The surface this antibody Fv covers is a patch of β-strands rich in aromatic side chains, edged by loops that carry polar and charged groups. It belongs to an AraC family transcriptional regulator from Bacillus, and the sequence shown may be just one domain of that protein. Every structure and outcome here comes from computation, and none has been measured in a lab.

Target: MNDNFLTEWMLGGKTPSNYFLYNTFDINGINKFVHYLHSIQKIEGYGVVFCFLNKNLYLGKRIKLSGMIRTKSIQEYADLWIRGEKPNDLWEMKSLECEPIKEKESWKEYSIIVDIPIDVKRLSVGLTLKGEGHIWFHSMKVEIIK

Starting antibody: VH: QVQLQQSRAELARPGASVKMSCKASGYDIAKYAMQWVKQRPGQALEWIGYILLEADLLKNNQKFKDKATLTADKSSSTAYMQLSSLTSDDSAVYYCARLEPGYDYWGQGTTLTVSS VL: DIVLTQSPAILSVTPGDSVSLSCRASQSIGSYLHWYQQRSHESPRLLITYASRLASGIPSRFSGNGSGTDFTLNINSVETEDFGMYFCQQIYIPPWTFGGGTKLEIK

Folding the sequences together gives this model.
């Protein structure tokens, strides 16, 4: 509470029925509330775990999305992103496009920085799992930076 | 085609232990969670726990911490649940299941009868 | 542990009726709720995932809604094959507890 941590994560993506999203406590002895997304069969497509932000806090600001992520058995890739919807229902996307998350069994901090346009109607953040794999994450937060 | 075939009905005495099996076919059991569920006649389902080998995860309901031990063997494609220190309260049907969103596969159940 | 309370315990209806079954959680679980059907002498069968997503192969007369603590399973125009037990399960955090069930029976 009061630490900017994002806690209300939802399942989405092109084929959400091929993925399982739930929470657990204490993965690898870290004593944290952990969110866990994994594939449930050999599949094509992708799953997404995401949450909406209160855009009014961030309009016109430069923000940093960061958090701790652990992955295992990634078939294609995992990605961390920020997405904004504008008045014309166009999606703007910022992701880790140059360095997508690959297999990383130890916890690592990832972050992305984006300027939020003042005309964004809906703001969301999330992770994508393309194909098979496992993603654990915790301590995901958004901070306003200068 | 995914199938889960559970072992035959068990009859046991109080204080004994039993080990049930759940043989999976049609997929690699190491890659997906296998959970176990208890159901006494006419009663609700009780979640026992799950095992997911690829993720090195084993989670048990605290209620079953000292009662049920979950294991799995990739080479035989079989998950196991051992129940120890049996009492009449352990008489129930036990299911293994690959319960995940959008798809689910349940075994046919193994009936355990504990009689004095 | 998160407690799920289902109501009513028994619901008697005539084929063709539309019904709603309730599941209430002891704390917010977002949309992390599944619904199952269990006919006599059968294994449970998944109906709804994440409160509102219809599972593969389930007829469209089934639907679910709700979030937070209050959830509903709807059956539009009950068919004779729909009689049996219905359970909710939270999958927010282990232990993945079940509700006590609602028996849907012919009037």
């Amino acid at each position: 509470m009061n630490d900017n941590f994002l806690t209300e994560w939802m399942l989405g993506g092109k084929t959400p029925s091929n993925y399982f999203l739930y929470n657990t406590f204490d993965i690898n002895g870290i004593n944290k509330f952990v969110h866990y997304l994994h594939s449930i069969q050999k599949i094509e497509g992708y799953g997404v775990v995401f949450c909406f932000l209160n855009k009014n806090l961030y309009l016109g600001k430069r923000i940093k999305l960061s958090g701790m992520i652990r992955t295992k058995s990634i078939q294609e890739y995992a990605d961390l992103w920020i997405r904004g919807e504008k008045p014309n229902d166009l999606w703007e996307m910022k992701s880790l496009e140059c360095e997508p998350i690959k297999e990383k069994e130890s916890w690592k901090e990832y972050s992305i920085i984006v300027d939020i346009p003042i005309d964004v109607k809906r703001l969301s953040v999330g992770l994508t799992l393309k194909g098979e794999g496992h993603i654990w994450f915790h301590s995901m937060k958004v901070e306003i930076i200068k | 085609q995914v199938q889960l075939q559970q072992s035959r009905a068990e009859l046991a005495r109080p204080g004994a232990s039993v080990k049930m099996s759940c043989k999976a076919s049609g997929y690699d059991i190491a890659k997906y969670a296998m959970q176990w569920v208890k159901q006494r006649p006419g009663q609700a389902l009780e979640w026992i726990g799950y095992i997911l080998l690829e993720a090195d995860l084993l989670k048990n309901n605290q209620k079953f911490k000292d009662k049920a031990t979950l294991t799995a063997d990739k080479s035989s494609s079989t998950a196991y649940m051992q129940l120890s220190s049996l009492t009449s309260d352990d008489s129930a049907v036990y299911y293994c299941a690959r319960l995940e969103p959008g798809y689910d596969y349940w075994g046919q159940g193994t009936t355990l009868t504990v009689s004095s | 542990d998160i407690v799920l309370t289902q109501s009513p315990a028994i619901l008697s209806v005539t084929p063709g009726d539309s019904v709603s079954l309730s599941c209430r959680a002891s704390q917010s679980i977002g949309s992390y709720l599944h619904w199952y059907q269990q006919r006599s002498h059968e294994s449970p069968r998944l109906l709804i995932t994440y409160a509102s997503r219809l599972a593969s192969g389930i007829p469209s007369r089934f639907s679910g809604n709700g979030s937070g603590t209050d959830f509903t399973l709807n059956i539009n125009s009950v068919e004779t094959e729909d009689f049996g037990m219905y359970f909710c399960q939270q999958i927010y955090i282990p232990p993945w507890t079940f509700g006590g069930g609602t028996k849907l029976e012919i009037k």

Residues are numbered sequentially along each chain, not by an antibody numbering scheme. Each mutant is compared with the parent, meaning the best design so far.

What does light-chain I93N do? This CDR-L3 isoleucine lies against target N23, T24 and F33.

Prediction: Affinity decreases. The asparagine hydrogen-bonds to target N23 and still touches F33, but leaves T24, while heavy-chain Y50 moves its hydrogen bond from target Y22 to T24. The new polar contact may not repay the lost packing here. The parent stays.

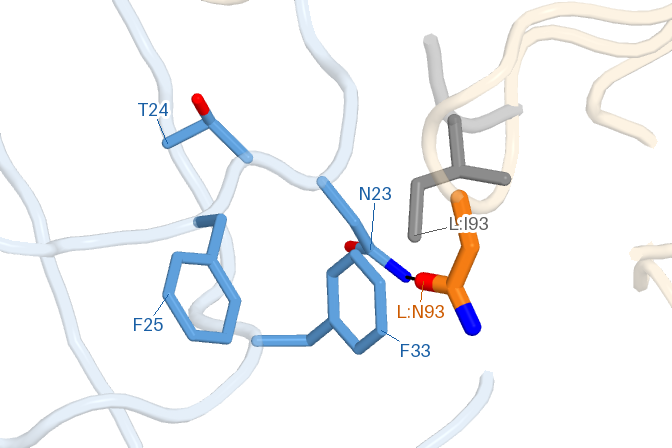
Light-chain I93N near target N23, T24 and F33, with the old side chain gray, the new one orange and target residues blue. Here and below, any dashes link polar atoms that lie close in one sampled model; the discussion ignores those that don't recur across predictions.

What about the next position along, with light-chain P94E? The proline only grazes target N23 and T24.

Prediction: Binding is stronger, and this mutant becomes the parent. The glutamate rests against target T24 and hydrogen-bonds to it. A longer, polar side chain probably makes use of a hydroxyl that proline cannot bond with.

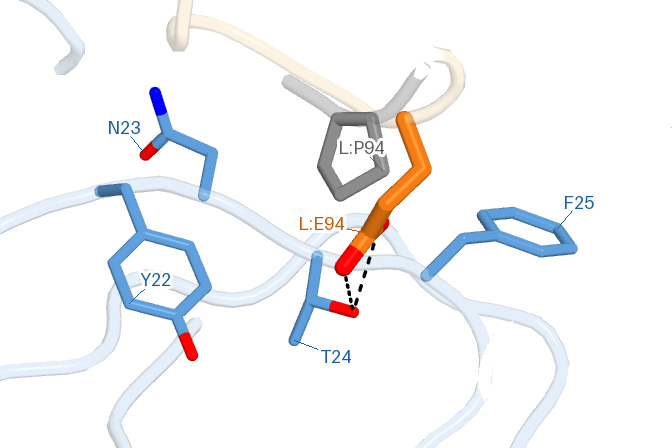
Light-chain P94E beside target Y22, N23, T24 and F25.

How does light-chain I93N fare with E94 next door? The isoleucine still contacts target N23, T24 and F33.

Prediction: Affinity is about the same, so the mutation is not kept. The asparagine again bonds to target N23, and light-chain E94 reaches the backbone of target F25, but light-chain Y92 loses its backbone-to-backbone bond with N23. Gains and losses seem to balance in this setting.

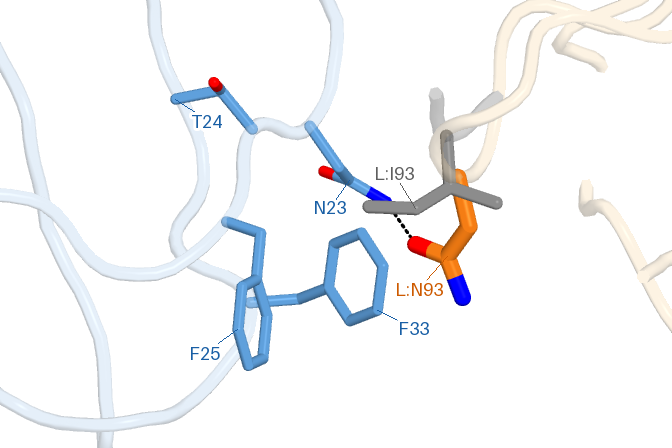
Light-chain I93N with target N23, T24, F25 and F33.

What happens when heavy-chain E100D is paired with light-chain Y32F? The CDR-H3 glutamate touches target I40. The CDR-L1 tyrosine lies against target L21 and Y22 and hydrogen-bonds to the backbone of W9.

Prediction: The pair is harmless but brings no gain, and the parent stands. The aspartate still meets I40, and the phenylalanine keeps both ring contacts while giving up the hydrogen bond. That bond appears to be dispensable.

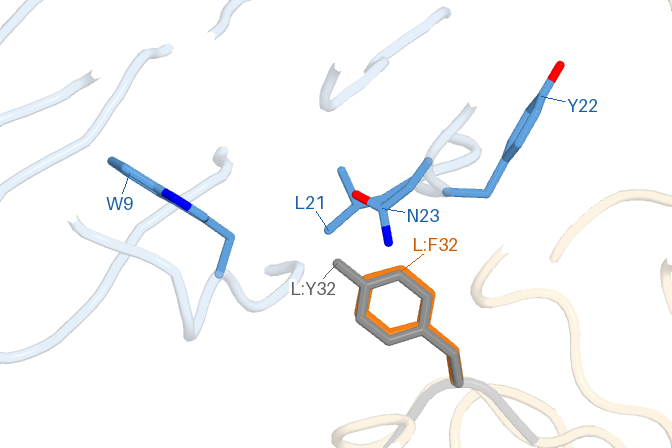
Light-chain Y32F near target W9, L21 and Y22.

And heavy-chain A33I together with light-chain I93N? The CDR-H1 alanine makes no lasting contact with the target, whereas the isoleucine touches target N23, T24 and F33.

Prediction: Affinity rises, and both mutations pass into the new parent. Heavy-chain I33 reaches target F20, Y22 and H38, and light-chain N93 bonds to target N23. Since I93N alone made no difference on the same parent, the gain likely comes from A33I, alone or in concert with it. A branched, nonpolar side chain can fill space among those rings that alanine leaves empty.

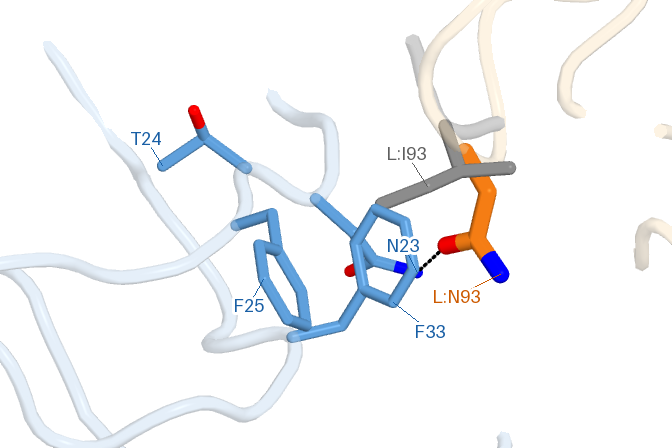
Light-chain I93N among target N23, T24, F25 and F33.

What does heavy-chain E100D do by itself? In this parent, the glutamate just brushes target F20 and I40.

Prediction: Binding is essentially unchanged, and E100 stays. The aspartate makes the same faint contacts. Neither acid has a charged partner on the target, which may be why length matters little.

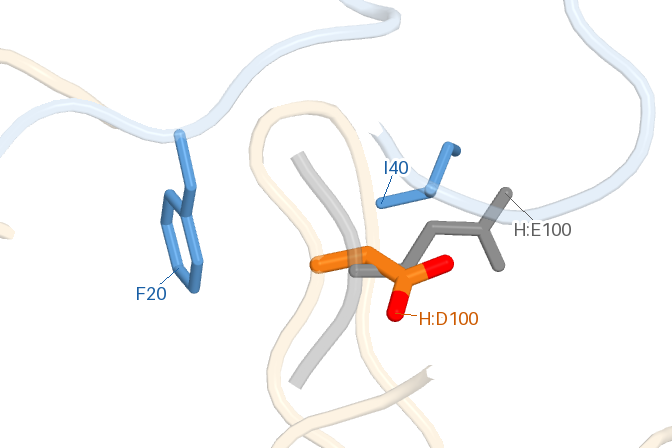
Heavy-chain E100D next to target F20 and I40.

What follows from light-chain E94S plus W96L? The glutamate hydrogen-bonds to target T24 and the backbone of F25, and the tryptophan leans on target Y22.

Prediction: The effect is strongly negative, and the mutant is dropped. Neither smaller residue holds a contact with the target. Light-chain Y32 also loses target Y22, and heavy-chain Y50 loses its bond to T24. CDR-L3 probably needs the reach of these larger side chains, though the blame cannot be divided between the two mutations.

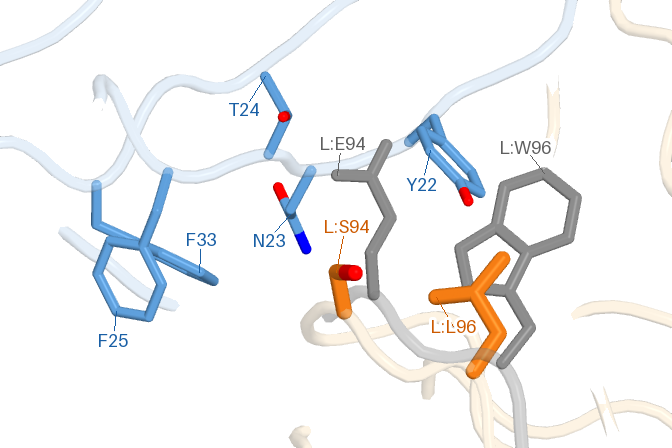
Light-chain E94S and W96L facing target Y22, N23, T24 and F25.

How about heavy-chain I29F with K31R, both in CDR-H1? The isoleucine has no stable target contact. The lysine touches target Q41 and forms a salt bridge with E132.

Prediction: Affinity holds level, and neither mutation is adopted. The phenylalanine also stays off the target, and the arginine reproduces both of the lysine's contacts, so the interface seems to gain nothing new.

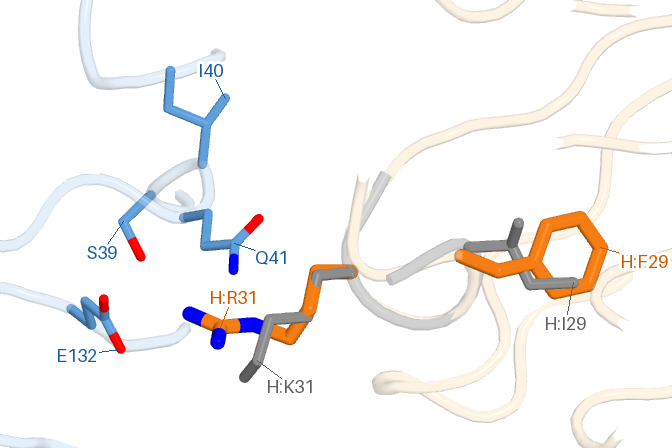
Heavy-chain K31R and I29F, shown with target I40, Q41 and E132.

What is the effect of heavy-chain K31R alone? It replaces the same lysine that meets target Q41 and E132.

Prediction: The effect is neutral, leaving the parent in place. Arginine preserves the salt bridge, although heavy-chain A55 slips away from target W136. Either positive side chain apparently suits this acidic spot.

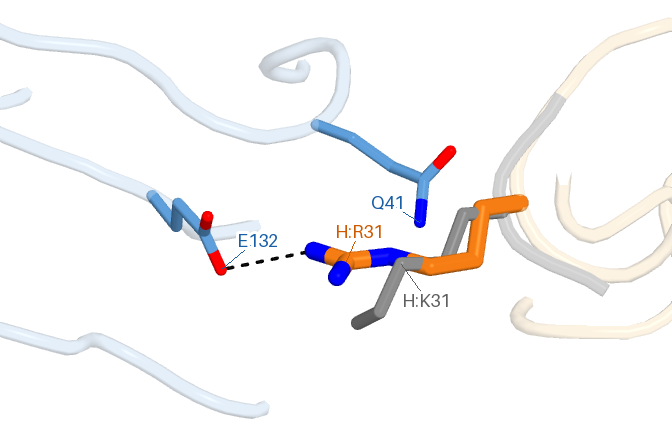
Heavy-chain K31R with target Q41 and E132.

And light-chain Y32F alone? The tyrosine bonds to the backbone of target W9 and sits against L21 and Y22.

Prediction: Binding is neither stronger nor weaker, so the tyrosine remains. Phenylalanine lacks the bond but retains the packing, supporting the idea that the hydroxyl contributes little.

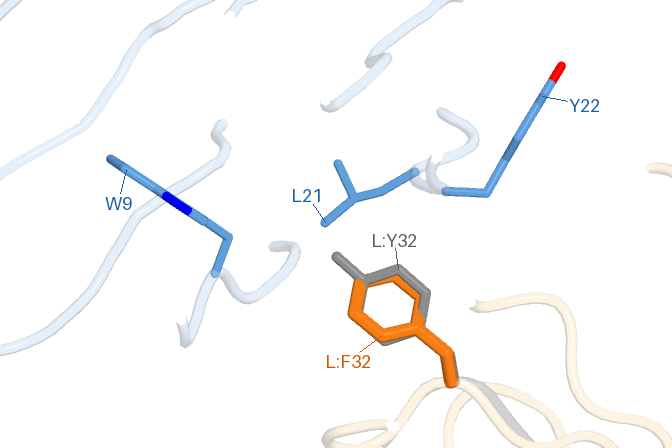
Light-chain Y32F beside target W9, L21 and Y22.

What if heavy-chain I29F accompanies light-chain Y32F? The isoleucine makes no persistent target contact, while the tyrosine engages target W9, L21 and Y22.

Prediction: Affinity stays about where it was, as does the parent. Heavy-chain F29 finds no partner, and light-chain F32 keeps L21 and Y22. A new backbone hydrogen bond from heavy-chain D28 to target Q41 brings no evident benefit.

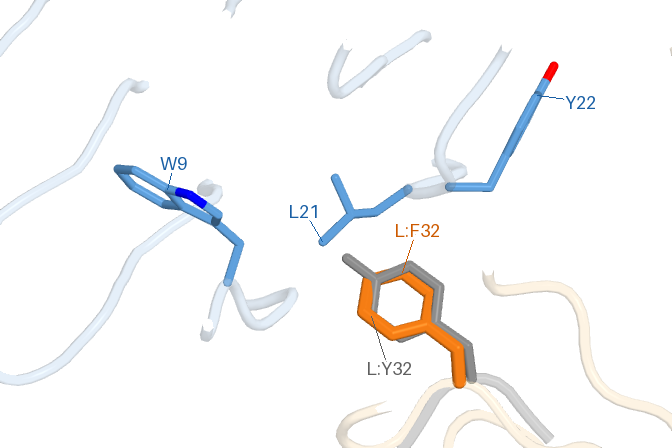
Light-chain Y32F and the nearby target residues W9, L21 and Y22.

What does light-chain N93M change? The asparagine hydrogen-bonds to target N23 and touches F33.

Prediction: Affinity falls, and N93 is retained. Methionine keeps F33 but loses the bond to N23, and heavy-chain Y50 lets go of target T24. Those losses may be responsible. Still, nonpolar isoleucine matched or beat asparagine in earlier parents, so shape and surroundings probably count as much as polarity.

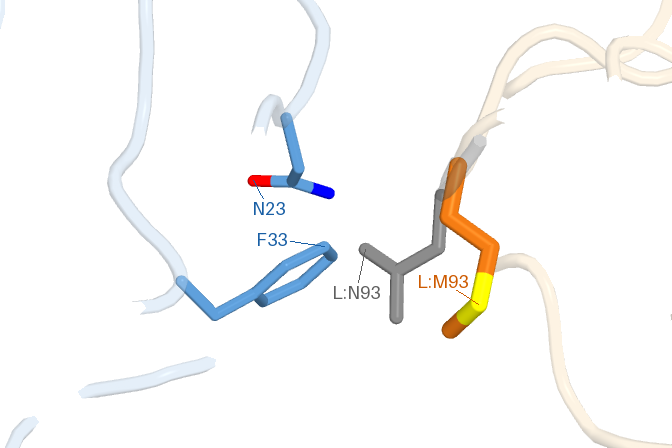
Light-chain N93M near target N23 and F33.

What happens with light-chain Y50R? This CDR-L2 tyrosine contacts target L11 and hydrogen-bonds to the backbone of L21.

Prediction: Binding is far weaker, and the tyrosine stays. Arginine makes the same contacts, so they do not explain the drop. One possibility is that a flexible, charged side chain fits poorly beside the two leucines.

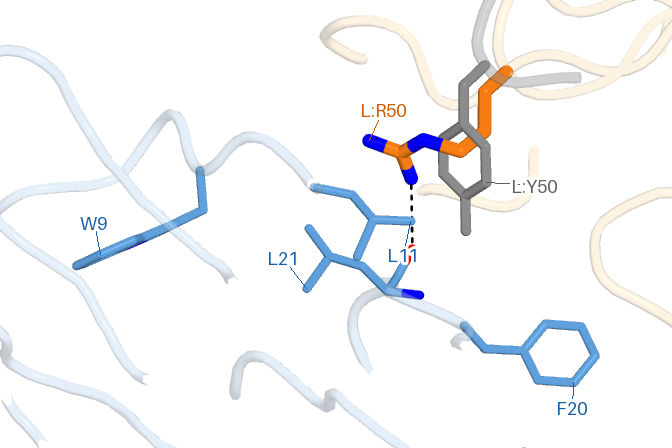
Light-chain Y50R with target W9, L11, F20 and L21.

How does heavy-chain G102Q combine with light-chain Y32F? The CDR-H3 glycine has no regular contact with the target, and the tyrosine meets target W9, L21 and Y22.

Prediction: Affinity shows no clear change, and the mutant is set aside. The glutamine reaches target S17, while the phenylalanine again loses only the W9 bond. Y32F is neutral alone, so the added loop contact seems to be worth little.

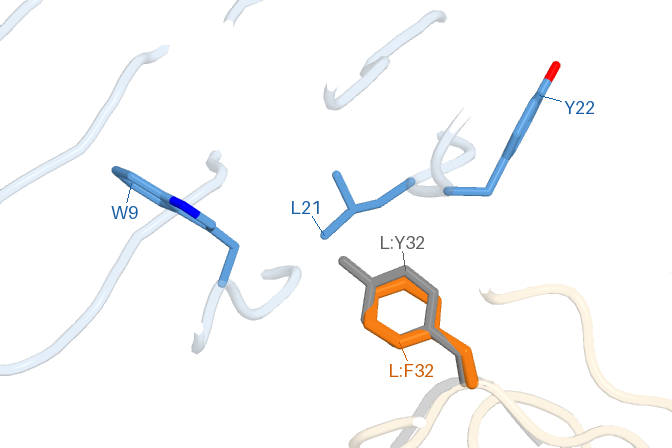
Light-chain Y32F alongside target W9, L21 and Y22.

The best design overall carries heavy-chain A33I with light-chain I93N and P94E. Its predicted binding is far stronger than that of the starting antibody, although the modelled interface is only moderately confident.

Final antibody: VH: QVQLQQSRAELARPGASVKMSCKASGYDIAKYIMQWVKQRPGQALEWIGYILLEADLLKNNQKFKDKATLTADKSSSTAYMQLSSLTSDDSAVYYCARLEPGYDYWGQGTTLTVSS VL: DIVLTQSPAILSVTPGDSVSLSCRASQSIGSYLHWYQQRSHESPRLLITYASRLASGIPSRFSGNGSGTDFTLNINSVETEDFGMYFCQQIYNEPWTFGGGTKLEIK

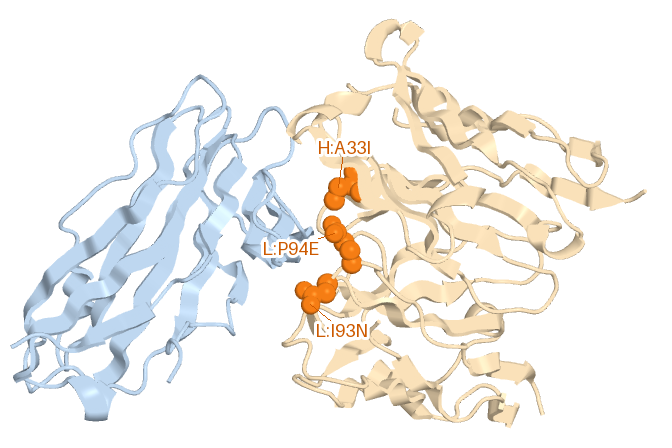
The final complex, with the target pale blue, the antibody pale orange and side chains that differ from the start as orange spheres.

So what does this target want from a binder? The predictions favor nonpolar bulk against its aromatic patch, with isoleucine at heavy-chain 33 meeting target F20, Y22 and H38. Along the adjoining polar stretch, they favor glutamate at light-chain 94, bonding to target T24 and the F25 backbone. Asparagine at light-chain 93 fits once that glutamate is present.

They also favor keeping tyrosine at light-chain 50 and the pairing of light-chain E94 with W96. Either tyrosine or phenylalanine serves at light-chain 32, and either lysine or arginine at heavy-chain 31, opposite target E132. Heavy-chain CDR-H2 and P101 make further contacts but were never varied, while the swaps tried at heavy-chain 29, 100 and 102 offer no predicted gain. The changes to avoid are arginine at light-chain 50, methionine at light-chain 93, and shrinking light-chain 94 and 96 together.